The starting design is an antibody Fv modelled against a plasmid maintenance system killer protein from Bacteroidota.

Target sequence: MIEKFKHKGLKLYWTKGDSSKIPSEMLVKVRLILDLLDNVEAVPQDFEPFKNLRIHPLKGDLKGFWSLDVTGNYRIVFKFEDKNAYEIDLIDTH

Starting design: VH: QVQLVQSGAEVKKPGASVKVSCKASGYISPDDYAHWVRQAPGQGLEWMGYILPAFRMTKYNEKFKGKATMTSDTSASTAYMELSSLRSDDTAVYYCARITLLEPTRVYWGQGTTVTVSS VL: DIVMTQSPSTLSASVGDRVTITCKASQSISIVLAWYQQKPGKAPKLLISDASTLQSGVPSRFSGSGSGTEFTLTISSLQPDDFATYFCQQYLVTPYTFGQGTKLEIK

Predicted starting complex, target first:
Amino acid sequence: MIEKFKHKGLKLYWTKGDSSKIPSEMLVKVRLILDLLDNVEAVPQDFEPFKNLRIHPLKGDLKGFWSLDVTGNYRIVFKFEDKNAYEIDLIDTH
Amino acid sequence: QVQLVQSGAEVKKPGASVKVSCKASGYISPDDYAHWVRQAPGQGLEWMGYILPAFRMTKYNEKFKGKATMTSDTSASTAYMELSSLRSDDTAVYYCARITLLEPTRVYWGQGTTVTVSS
Amino acid sequence: DIVMTQSPSTLSASVGDRVTITCKASQSISIVLAWYQQKPGKAPKLLISDASTLQSGVPSRFSGSGSGTEFTLTISSLQPDDFATYFCQQYLVTPYTFGQGTKLEIK
């Protein structure tokens, strides 16, 4: 289940349907990824069939986070524990 | 190319059930959604729901919750939809459509399955 | 649920005419709108996604525009193959919803 957002724009989009803080070209994919995060039971195992999402753990300053590809340079990153996703963020890797 | 072949037309009495199948030939991505859409005679299109087998995830249009049950057999590349407690207003053409998560603009449609419910 | 309202419900036109079909959403859907063509006894065919993106194999006489709550499908020079029913569909939020359809007939 989705437990908590770090990114305010993702929170508005998920909780209120307010898409104003998310680039329009990624709205559908962001929503679909959030739907997956709300239903995920095991990470990375549940995401492994989704090759284009390229689930992987992060290192360094983001150690403890998992990453999913949204568009070329955009990622959804999150922590996962006890079937809950938290600290969910949308980052630009430029 | 992907082709979707649905099971044949069905004639049922009120109170019966029916299970429609949708078999894919050719390549199916694990992240493909299987959607169901109905069209009553002379009417528009109505989205019923989807199943995403790779994630064990289903989503129903609330209108069809309890009426429709969507399942899949990934090894057979087949999606199913069962309609229960059929009524005359369940008479429609039922389409399956497959839509890729990452390319929701690439859509494949089945030929449709006509279900007729009459006494 | 987001209600999609099309106008007109029926449109009579001649080969070579320019035709425009409109679709209104009951709340903003950004650009997350598709246009479908359907002929009798056939499955729907996707023409346009994301309000304006023409699908591969669809003739360039088809175009889409709009954002937010108002959208248009335009056929610049109507051909015999274009007589069909047209549906808009929003796919931003479940339940995904279709307009009631516009039947394009030979005048």
């Amino acid at each position: 289940m989705i437990e908590k957002f770090k990114h305010k724009g993702l929170k508005l989009y998920w909780t209120k349907g307010d898409s104003s803080k998310i680039p329009s070209e990624m709205l559908v994919k962001v929503r679909l990824i959030l739907d997956l995060l709300d239903n995920v039971e095991a990470v990375p195992q549940d995401f492994e069939p989704f090759k284009n999402l390229r689930i992987h753990p992060l290192k360094g300053d983001l150690k403890g986070f998992w990453s999913l590809d949204v568009t070329g340079n955009y990622r959804i990153v999150f922590k996962f524990e006890d079937k809950n996703a938290y600290e969910i963020d949308l980052i630009d890797t430029h | 190319q992907v082709q979707l072949v649905q099971s044949g037309a069905e004639v049922k009495k009120p109170g019966a059930s029916v299970k429609v199948s949708c078999k894919a030939s050719g390549y199916i991505s694990p992240d493909d959604y299987a959607h169901w859409v109905r069209q009553a005679p002379g009417q528009g299109l109505e989205w019923m729901g989807y199943i995403l087998p790779a994630f064990r995830m289903t989503k129903y249009n609330e209108k069809f919750k309890g009426k429709a049950t969507m399942t899949s057999d990934t090894s057979a590349s087949t999606a199913y939809m069962e309609l229960s407690s059929l009524r005359s207003d369940d008479t429609a053409v039922y389409y399956c459509a497959r839509i890729t998560l990452l390319e929701p603009t690439r859509v494949y449609w089945g030929q449709g399955t006509t279900v007729t419910v009459s006494s | 649920d987001i209600v999609m309202t099309q106008s007109p419900s029926t449109l009579s036109a001649s080969v070579g005419d320019r035709v425009t079909i409109t679709c209104k959403a009951s709340q903003s859907i950004s650009i997350v709108l598709a246009w479908y063509q359907q002929k009798p006894g056939k499955a729907p065919k996707l023409l346009i996604s994301d309000a304006s993106t023409l699908q591969s194999g669809v003739p360039s006489r088809f175009s889409g525009s709009g954002s937010g709550t108002e959208f248009t499908l335009t056929i610049s020079s109507l051909q015999p193959d274009d007589f069909a029913t047209y549906f808009c569909q929003q796919y931003l939020v479940t339940p995904y919803t279709f307009g009631q359809g516009t039947k394009l007939e030979i005048k």

Every structure and effect described here comes from computational prediction, not measurement. Binder residues are marked HC (heavy chain) or LC (light chain), and unmarked numbered residues are the target's. Numbering runs sequentially along each chain.

HC Asp31, HC Leu52, HC Ala54, HC Phe55 and HC Leu101 gather around the target's Phe50. HC Arg56 forms salt bridges with Glu41 and Asp46, as HC Lys59 does with Asp35. The light chain meets the helical residues Tyr13, Leu27, Val28 and Arg31. Each round modifies the current lead, the best design so far, and is compared with it.

## Round 1

What does HC p.Asp31Leu do in CDR-H1?

Predicted binding is greatly reduced. The aspartate rests against Phe50, whereas the leucine variant cannot be placed reliably. The site may need a short or polar side chain despite its aromatic neighbour.

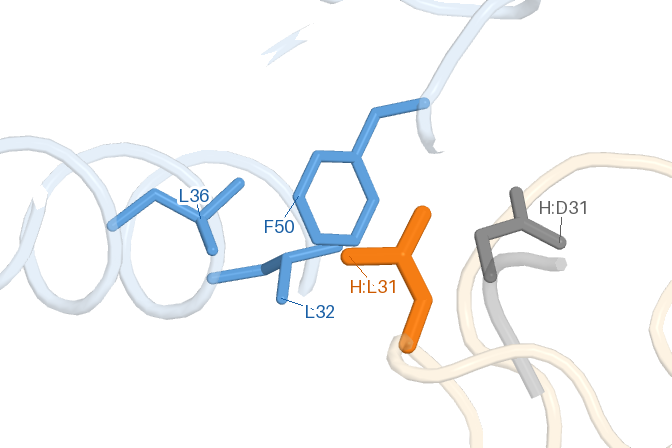
HC p.Asp31Leu is shown with the old side chain gray, the new one orange, and target Leu32, Leu36 and Phe50 blue. In every panel, a dashed line is a polar contact in that particular model; the text follows the consensus of the predictions, so the two can differ.

## Round 2

How does HC p.Phe55Met + p.Met57His fare in CDR-H2?

The pair reduces predicted binding. HC Met55 keeps most of the ring's partners but misses Asp46 and Phe47. HC His57 still touches Asp35 and Asn39, adding a hydrogen bond to the latter, but the HC Lys59 salt bridge and some packing elsewhere disappear. Neither replacement can be blamed alone.

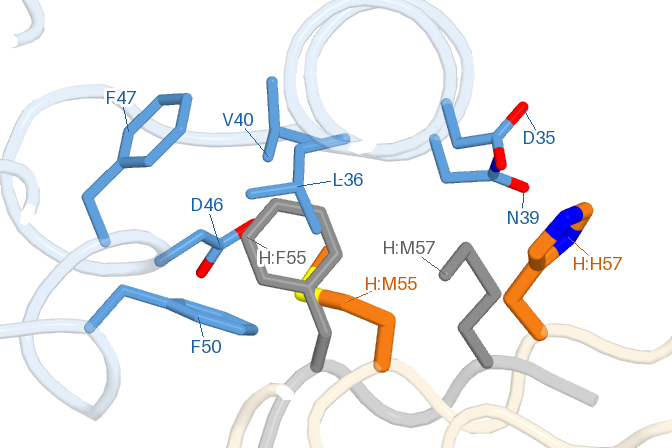
HC p.Phe55Met + p.Met57His appears with target Asp35, Asn39, Asp46, Phe47 and Phe50.

## Round 3

What follows from LC p.Tyr91Asp in CDR-L3?

Predicted binding is sharply reduced. The tyrosine covers Val28 and hydrogen-bonds to Arg31 through its backbone; with aspartate, no trustworthy arrangement emerges. A carboxylate probably suits the nonpolar valine poorly.

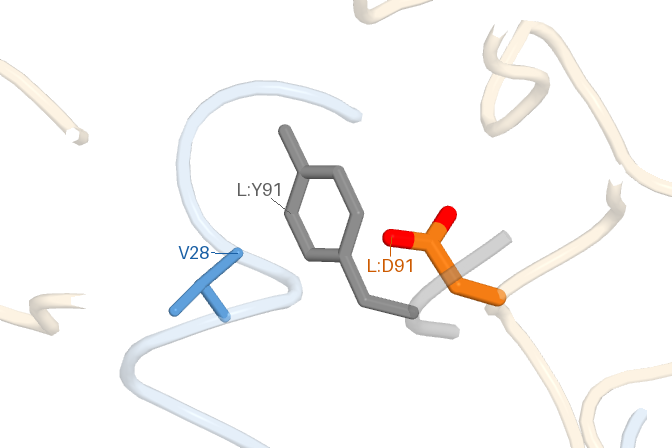
LC p.Tyr91Asp is drawn beside target Val28.

## Round 4

What is the effect of HC p.Leu52Tyr in CDR-H2?

It greatly reduces predicted binding. Leucine lies against Phe50, and the tyrosine variant has no dependable pose. Its longer, rigid side chain may crowd this spot.

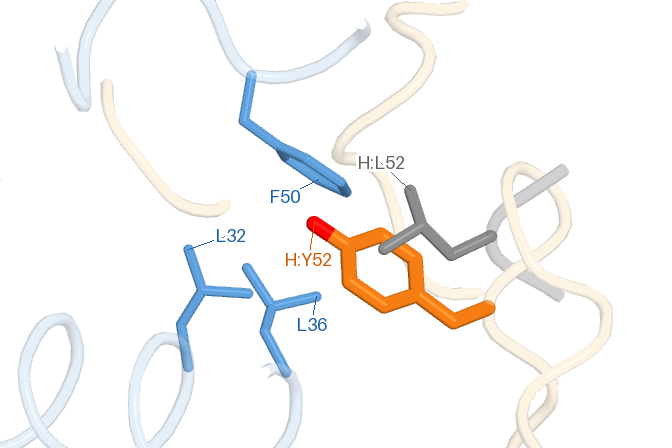
HC p.Leu52Tyr appears with target Leu32, Leu36 and Phe50.

## Round 5

What happens with HC p.Pro30Gly + p.Phe55Met, spanning CDR-H1 and CDR-H2?

Predicted binding is improved, and both replacements enter the current lead. Glycine largely gives up the proline's contact with Pro49, which HC Ala54 picks up. Methionine retains Leu36, Val40, Asp46 and Phe50 but not Asn39 or Phe47. Added flexibility may let the loops settle, though the separate contributions are unknown.

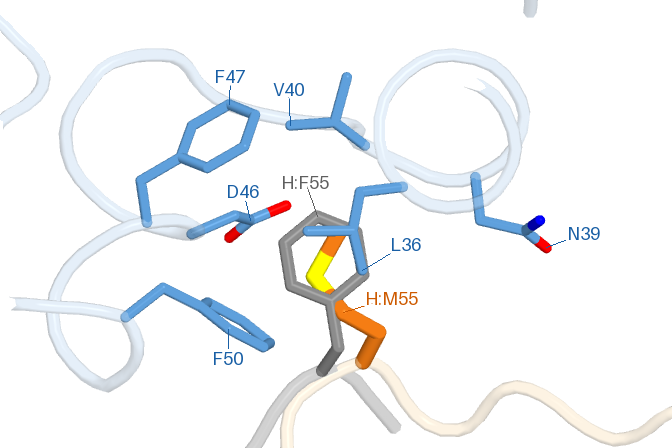
HC p.Phe55Met is shown among target Leu36, Asn39, Val40, Asp46, Phe47 and Phe50.

## Round 6

How does the design respond to HC p.Leu102Glu in CDR-H3?

Its predicted binding improves, so the glutamate is carried forward. Leucine only touches Asn52, while glutamate also hydrogen-bonds to it, plausibly a better match for an amide. Next door, HC Leu101 gains contact with Lys29 and Leu36.

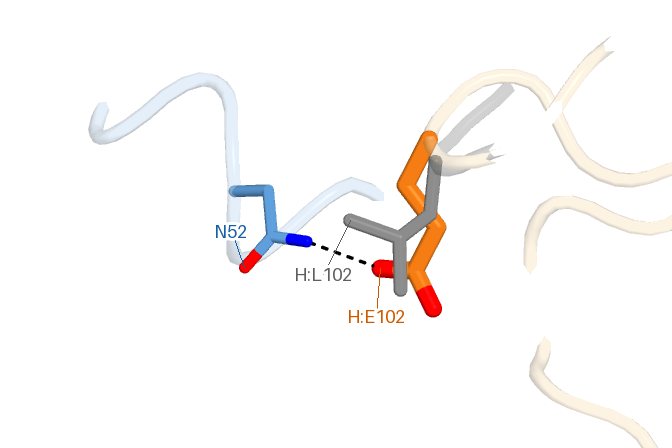
HC p.Leu102Glu is drawn with target Asn52.

## Round 7

What comes of HC p.Gly30Thr in CDR-H1?

Predicted binding is essentially unchanged, and glycine stays. Both residues merely graze Pro49, so the added side chain seems to have little to do.

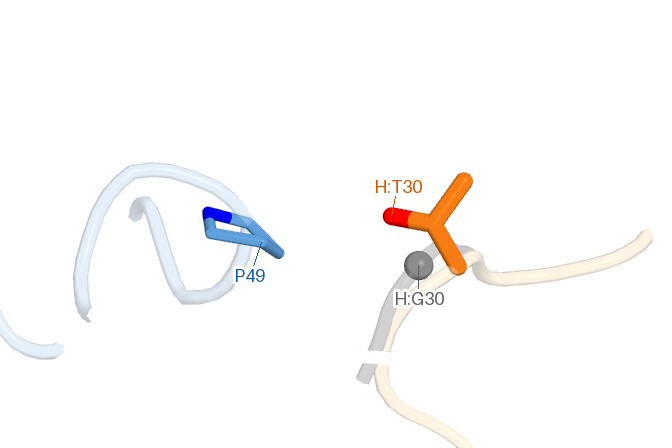
HC p.Gly30Thr appears near target Pro49.

## Round 8

What about HC p.Ser29Ala in the same loop?

This leaves predicted binding about the same and is not kept. Neither residue consistently reaches the target, and HC Leu101 loses contact with Leu53 at no evident cost.

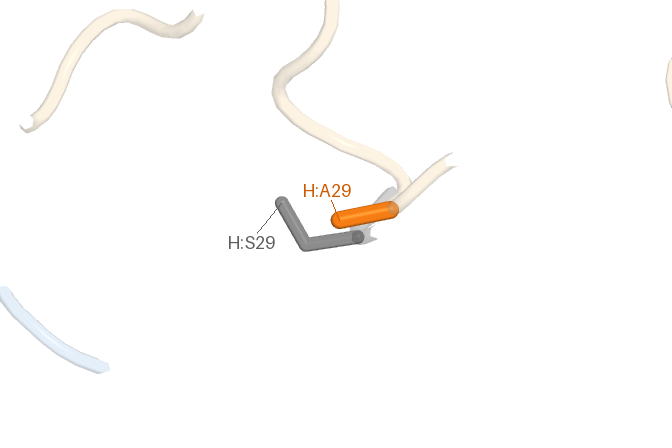
HC p.Ser29Ala is shown with no target residue near enough to draw.

## Round 9

How does LC p.Leu92Trp perform in CDR-L3?

Predicted binding is greatly reduced. Leucine nestles against Tyr13 and Leu27; tryptophan instead meets Ser19, with a backbone hydrogen bond to Arg31. The indole is probably too bulky for the leucine's place. Elsewhere, HC Arg56 gains a salt bridge to Asp46 while HC Leu101 leaves Lys29.

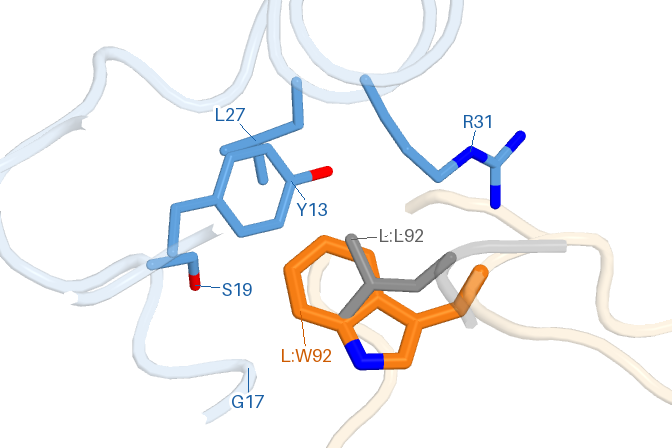
LC p.Leu92Trp appears with target Tyr13, Gly17, Ser19, Leu27 and Arg31.

## Round 10

What results from HC p.Tyr33Asp + LC p.Leu92Pro, in CDR-H1 and CDR-L3?

Together they sharply reduce predicted binding, leaving no reliable pose. Aspartate brings charge where tyrosine brushes Leu32 and Leu36. Proline removes the side chain facing Tyr13 and Leu27 and constrains the backbone. Either or both could be responsible.

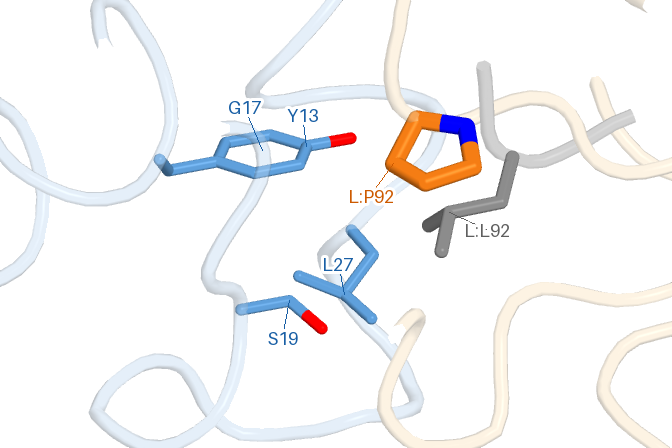
LC p.Leu92Pro is drawn with target Tyr13, Gly17, Ser19 and Leu27.

## Round 11

What does HC p.Leu52Phe do in CDR-H2?

Predicted binding is reduced. The ring keeps the Phe50 contact and adds Leu32 and Leu36, and HC Tyr50 hydrogen-bonds to Asp35. However, HC Leu101 loses Leu36 and Leu53, and LC Val32 loses Val28. As with tyrosine, extra bulk may disturb the surrounding fit.

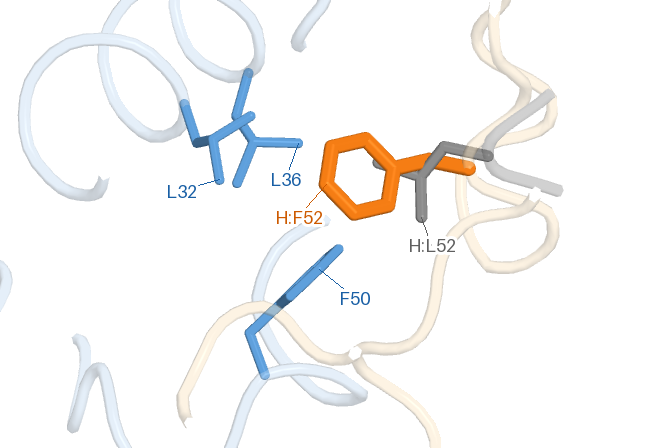
HC p.Leu52Phe is shown beside target Leu32, Leu36 and Phe50.

## Round 12

How does LC p.Val93Leu fare in CDR-L3?

It improves predicted binding and joins the current lead. Valine has no lasting target contact, whereas leucine reaches the loop residue Gly17, presumably through its extra length. The HC Arg56 salt bridge to Asp46 also returns.

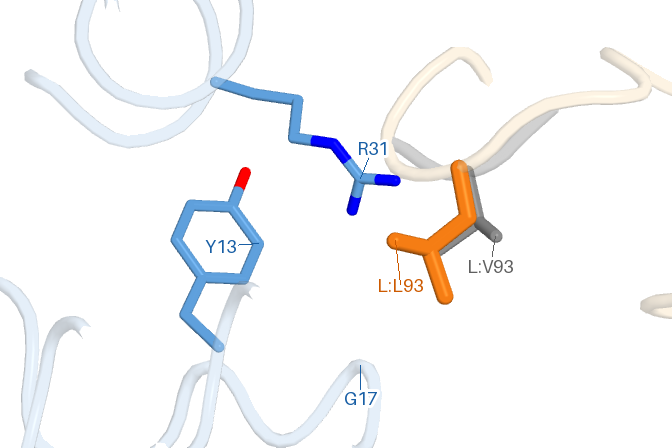
LC p.Val93Leu appears with target Tyr13, Gly17 and Arg31.

## Round 13

What follows from HC p.Ala54Leu + p.Met55Tyr in CDR-H2?

A large reduction in predicted binding follows. HC Leu54 keeps Pro49 but loses Phe50. HC Tyr55 hydrogen-bonds to the Asp46 backbone but gives up Leu36, Asn39 and Val40, and HC Arg56 loses its salt bridges. The two larger residues may jointly displace the loop.

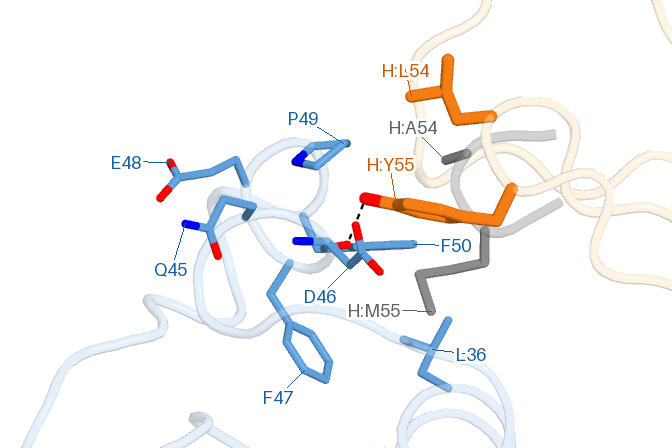
HC p.Ala54Leu + p.Met55Tyr is drawn with target Leu36, Asp46, Pro49 and Phe50.

## Round 14

What happens with HC p.Tyr33Trp + LC p.Leu93Tyr, in CDR-H1 and CDR-L3?

Predicted binding is greatly reduced. Tryptophan engages Leu32 and Leu36 more fully, and the new tyrosine adds a hydrogen bond to the Gly17 backbone. Yet HC Leu101 loses Leu36, and LC Leu92 loses Ser19 and Leu27. Local gains seem to come at the neighbours' expense, though neither replacement is tested alone.

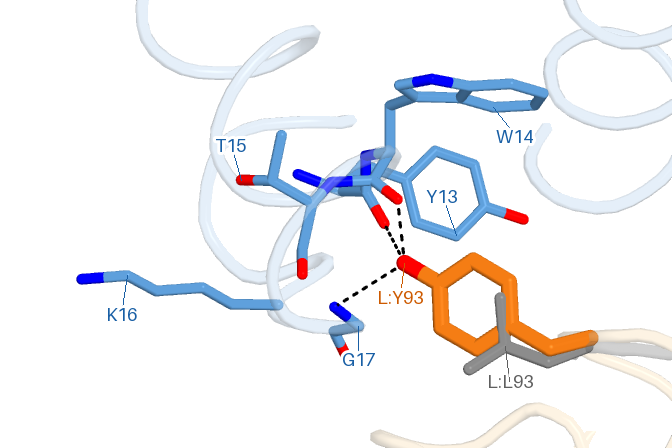
LC p.Leu93Tyr is shown near target Tyr13 through Gly17, with the old binder laid onto the new pose.

## Round 15

What is the effect of LC p.Tyr96Phe in CDR-L3?

Predicted binding holds roughly steady, so tyrosine remains. In the current lead it has no persistent target contact, which suggests its hydroxyl is dispensable. Phenylalanine leans on Arg31 and HC Tyr33 on Leu32, perhaps offsetting the loss of the HC Arg56 bridge to Asp46.

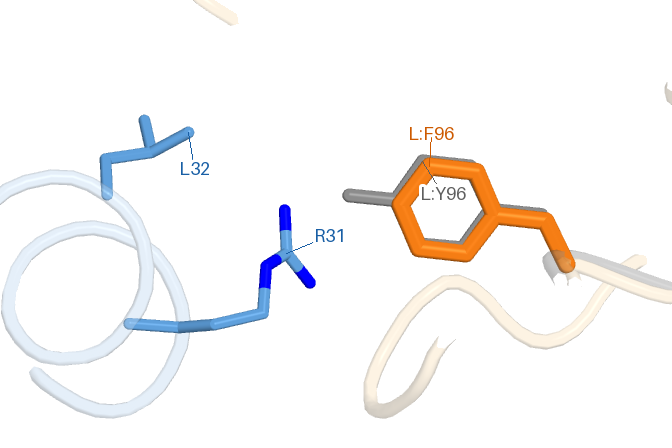
LC p.Tyr96Phe appears beside target Arg31 and Leu32.

## Round 16

How does HC p.Ala54Gly + p.Met55Phe perform in CDR-H2?

The pair leaves predicted binding about unchanged and is not adopted. Glycine loosens the alanine's hold on Pro49 and Phe50, while phenylalanine adds Phe47 but lacks the methionine's backbone hydrogen bond to Asn39. HC Leu101 also loses Leu36 and Leu53, and LC Leu93 gains Arg31. These shifts may cancel.

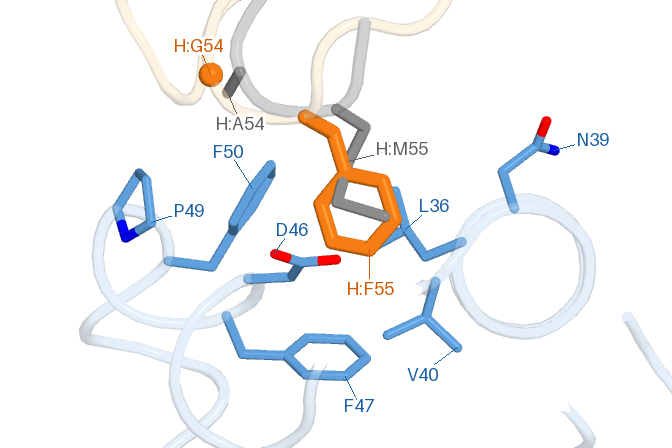
HC p.Ala54Gly + p.Met55Phe is shown with target Asn39, Asp46, Phe47, Pro49 and Phe50.

## Round 17

What comes of HC p.Ile28Thr in CDR-H1?

Predicted binding is effectively unchanged, and isoleucine stays. Neither side chain steadily touches the target, which probably explains the tolerance.

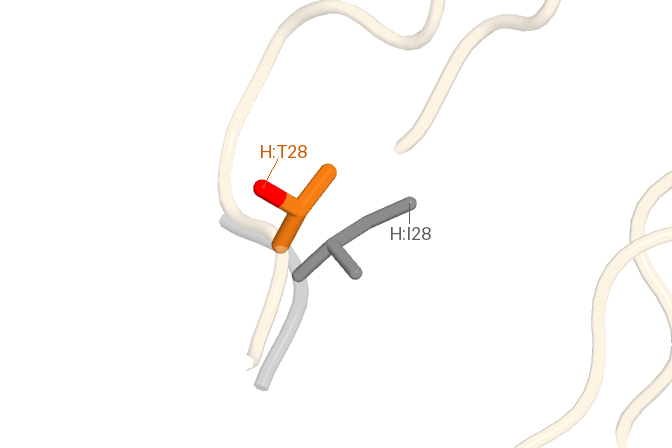
HC p.Ile28Thr appears with no target residue close enough to include.

## What the target wants

The best design carries HC p.Pro30Gly + p.Phe55Met + p.Leu102Glu and LC p.Val93Leu. Its predicted binding is greatly improved over the start, and its interface is modelled with confidence.

Final design: VH: QVQLVQSGAEVKKPGASVKVSCKASGYISGDDYAHWVRQAPGQGLEWMGYILPAMRMTKYNEKFKGKATMTSDTSASTAYMELSSLRSDDTAVYYCARITLEEPTRVYWGQGTTVTVSS VL: DIVMTQSPSTLSASVGDRVTITCKASQSISIVLAWYQQKPGKAPKLLISDASTLQSGVPSRFSGSGSGTEFTLTISSLQPDDFATYFCQQYLLTPYTFGQGTKLEIK

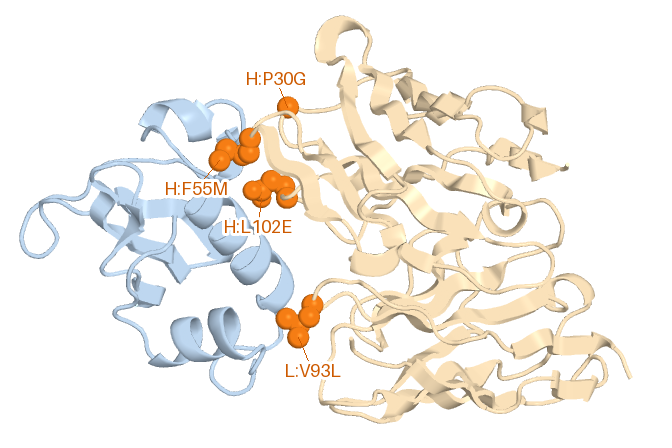
The final complex shows the target in pale blue and the binder in pale orange, with side chains that differ from the start as orange spheres.

The predictions favor moderately sized nonpolar side chains over Leu32, Leu36 and Phe50: HC Leu52, HC Leu101 and HC Met55, beside a small HC Ala54 and with HC Asp31 retained. Phenylalanine at HC 55 does about as well when paired with glycine at HC 54.

Around this patch, they favor complementary charges: HC Arg56 for Glu41 and Asp46, HC Lys59 for Asp35, and HC Glu102, which in the final model touches Asn52 and forms a salt bridge with Lys29. The arginine and lysine are never varied, so their importance is inferred from contacts. On the light chain, the preferred residues are LC Tyr91 over Val28, LC Leu92 against Tyr13 and Leu27, and LC Leu93 reaching Gly17.

The single replacements at HC 28, 29 and 30 and LC 96 make little difference. The predictions disfavor leucine at HC 31, aspartate at LC 91, aromatic rings at HC 52, tryptophan at LC 92, and enlarging HC 54 and 55, or HC 33 and LC 93, together. Extra reach appears useful only when the neighbouring contacts survive.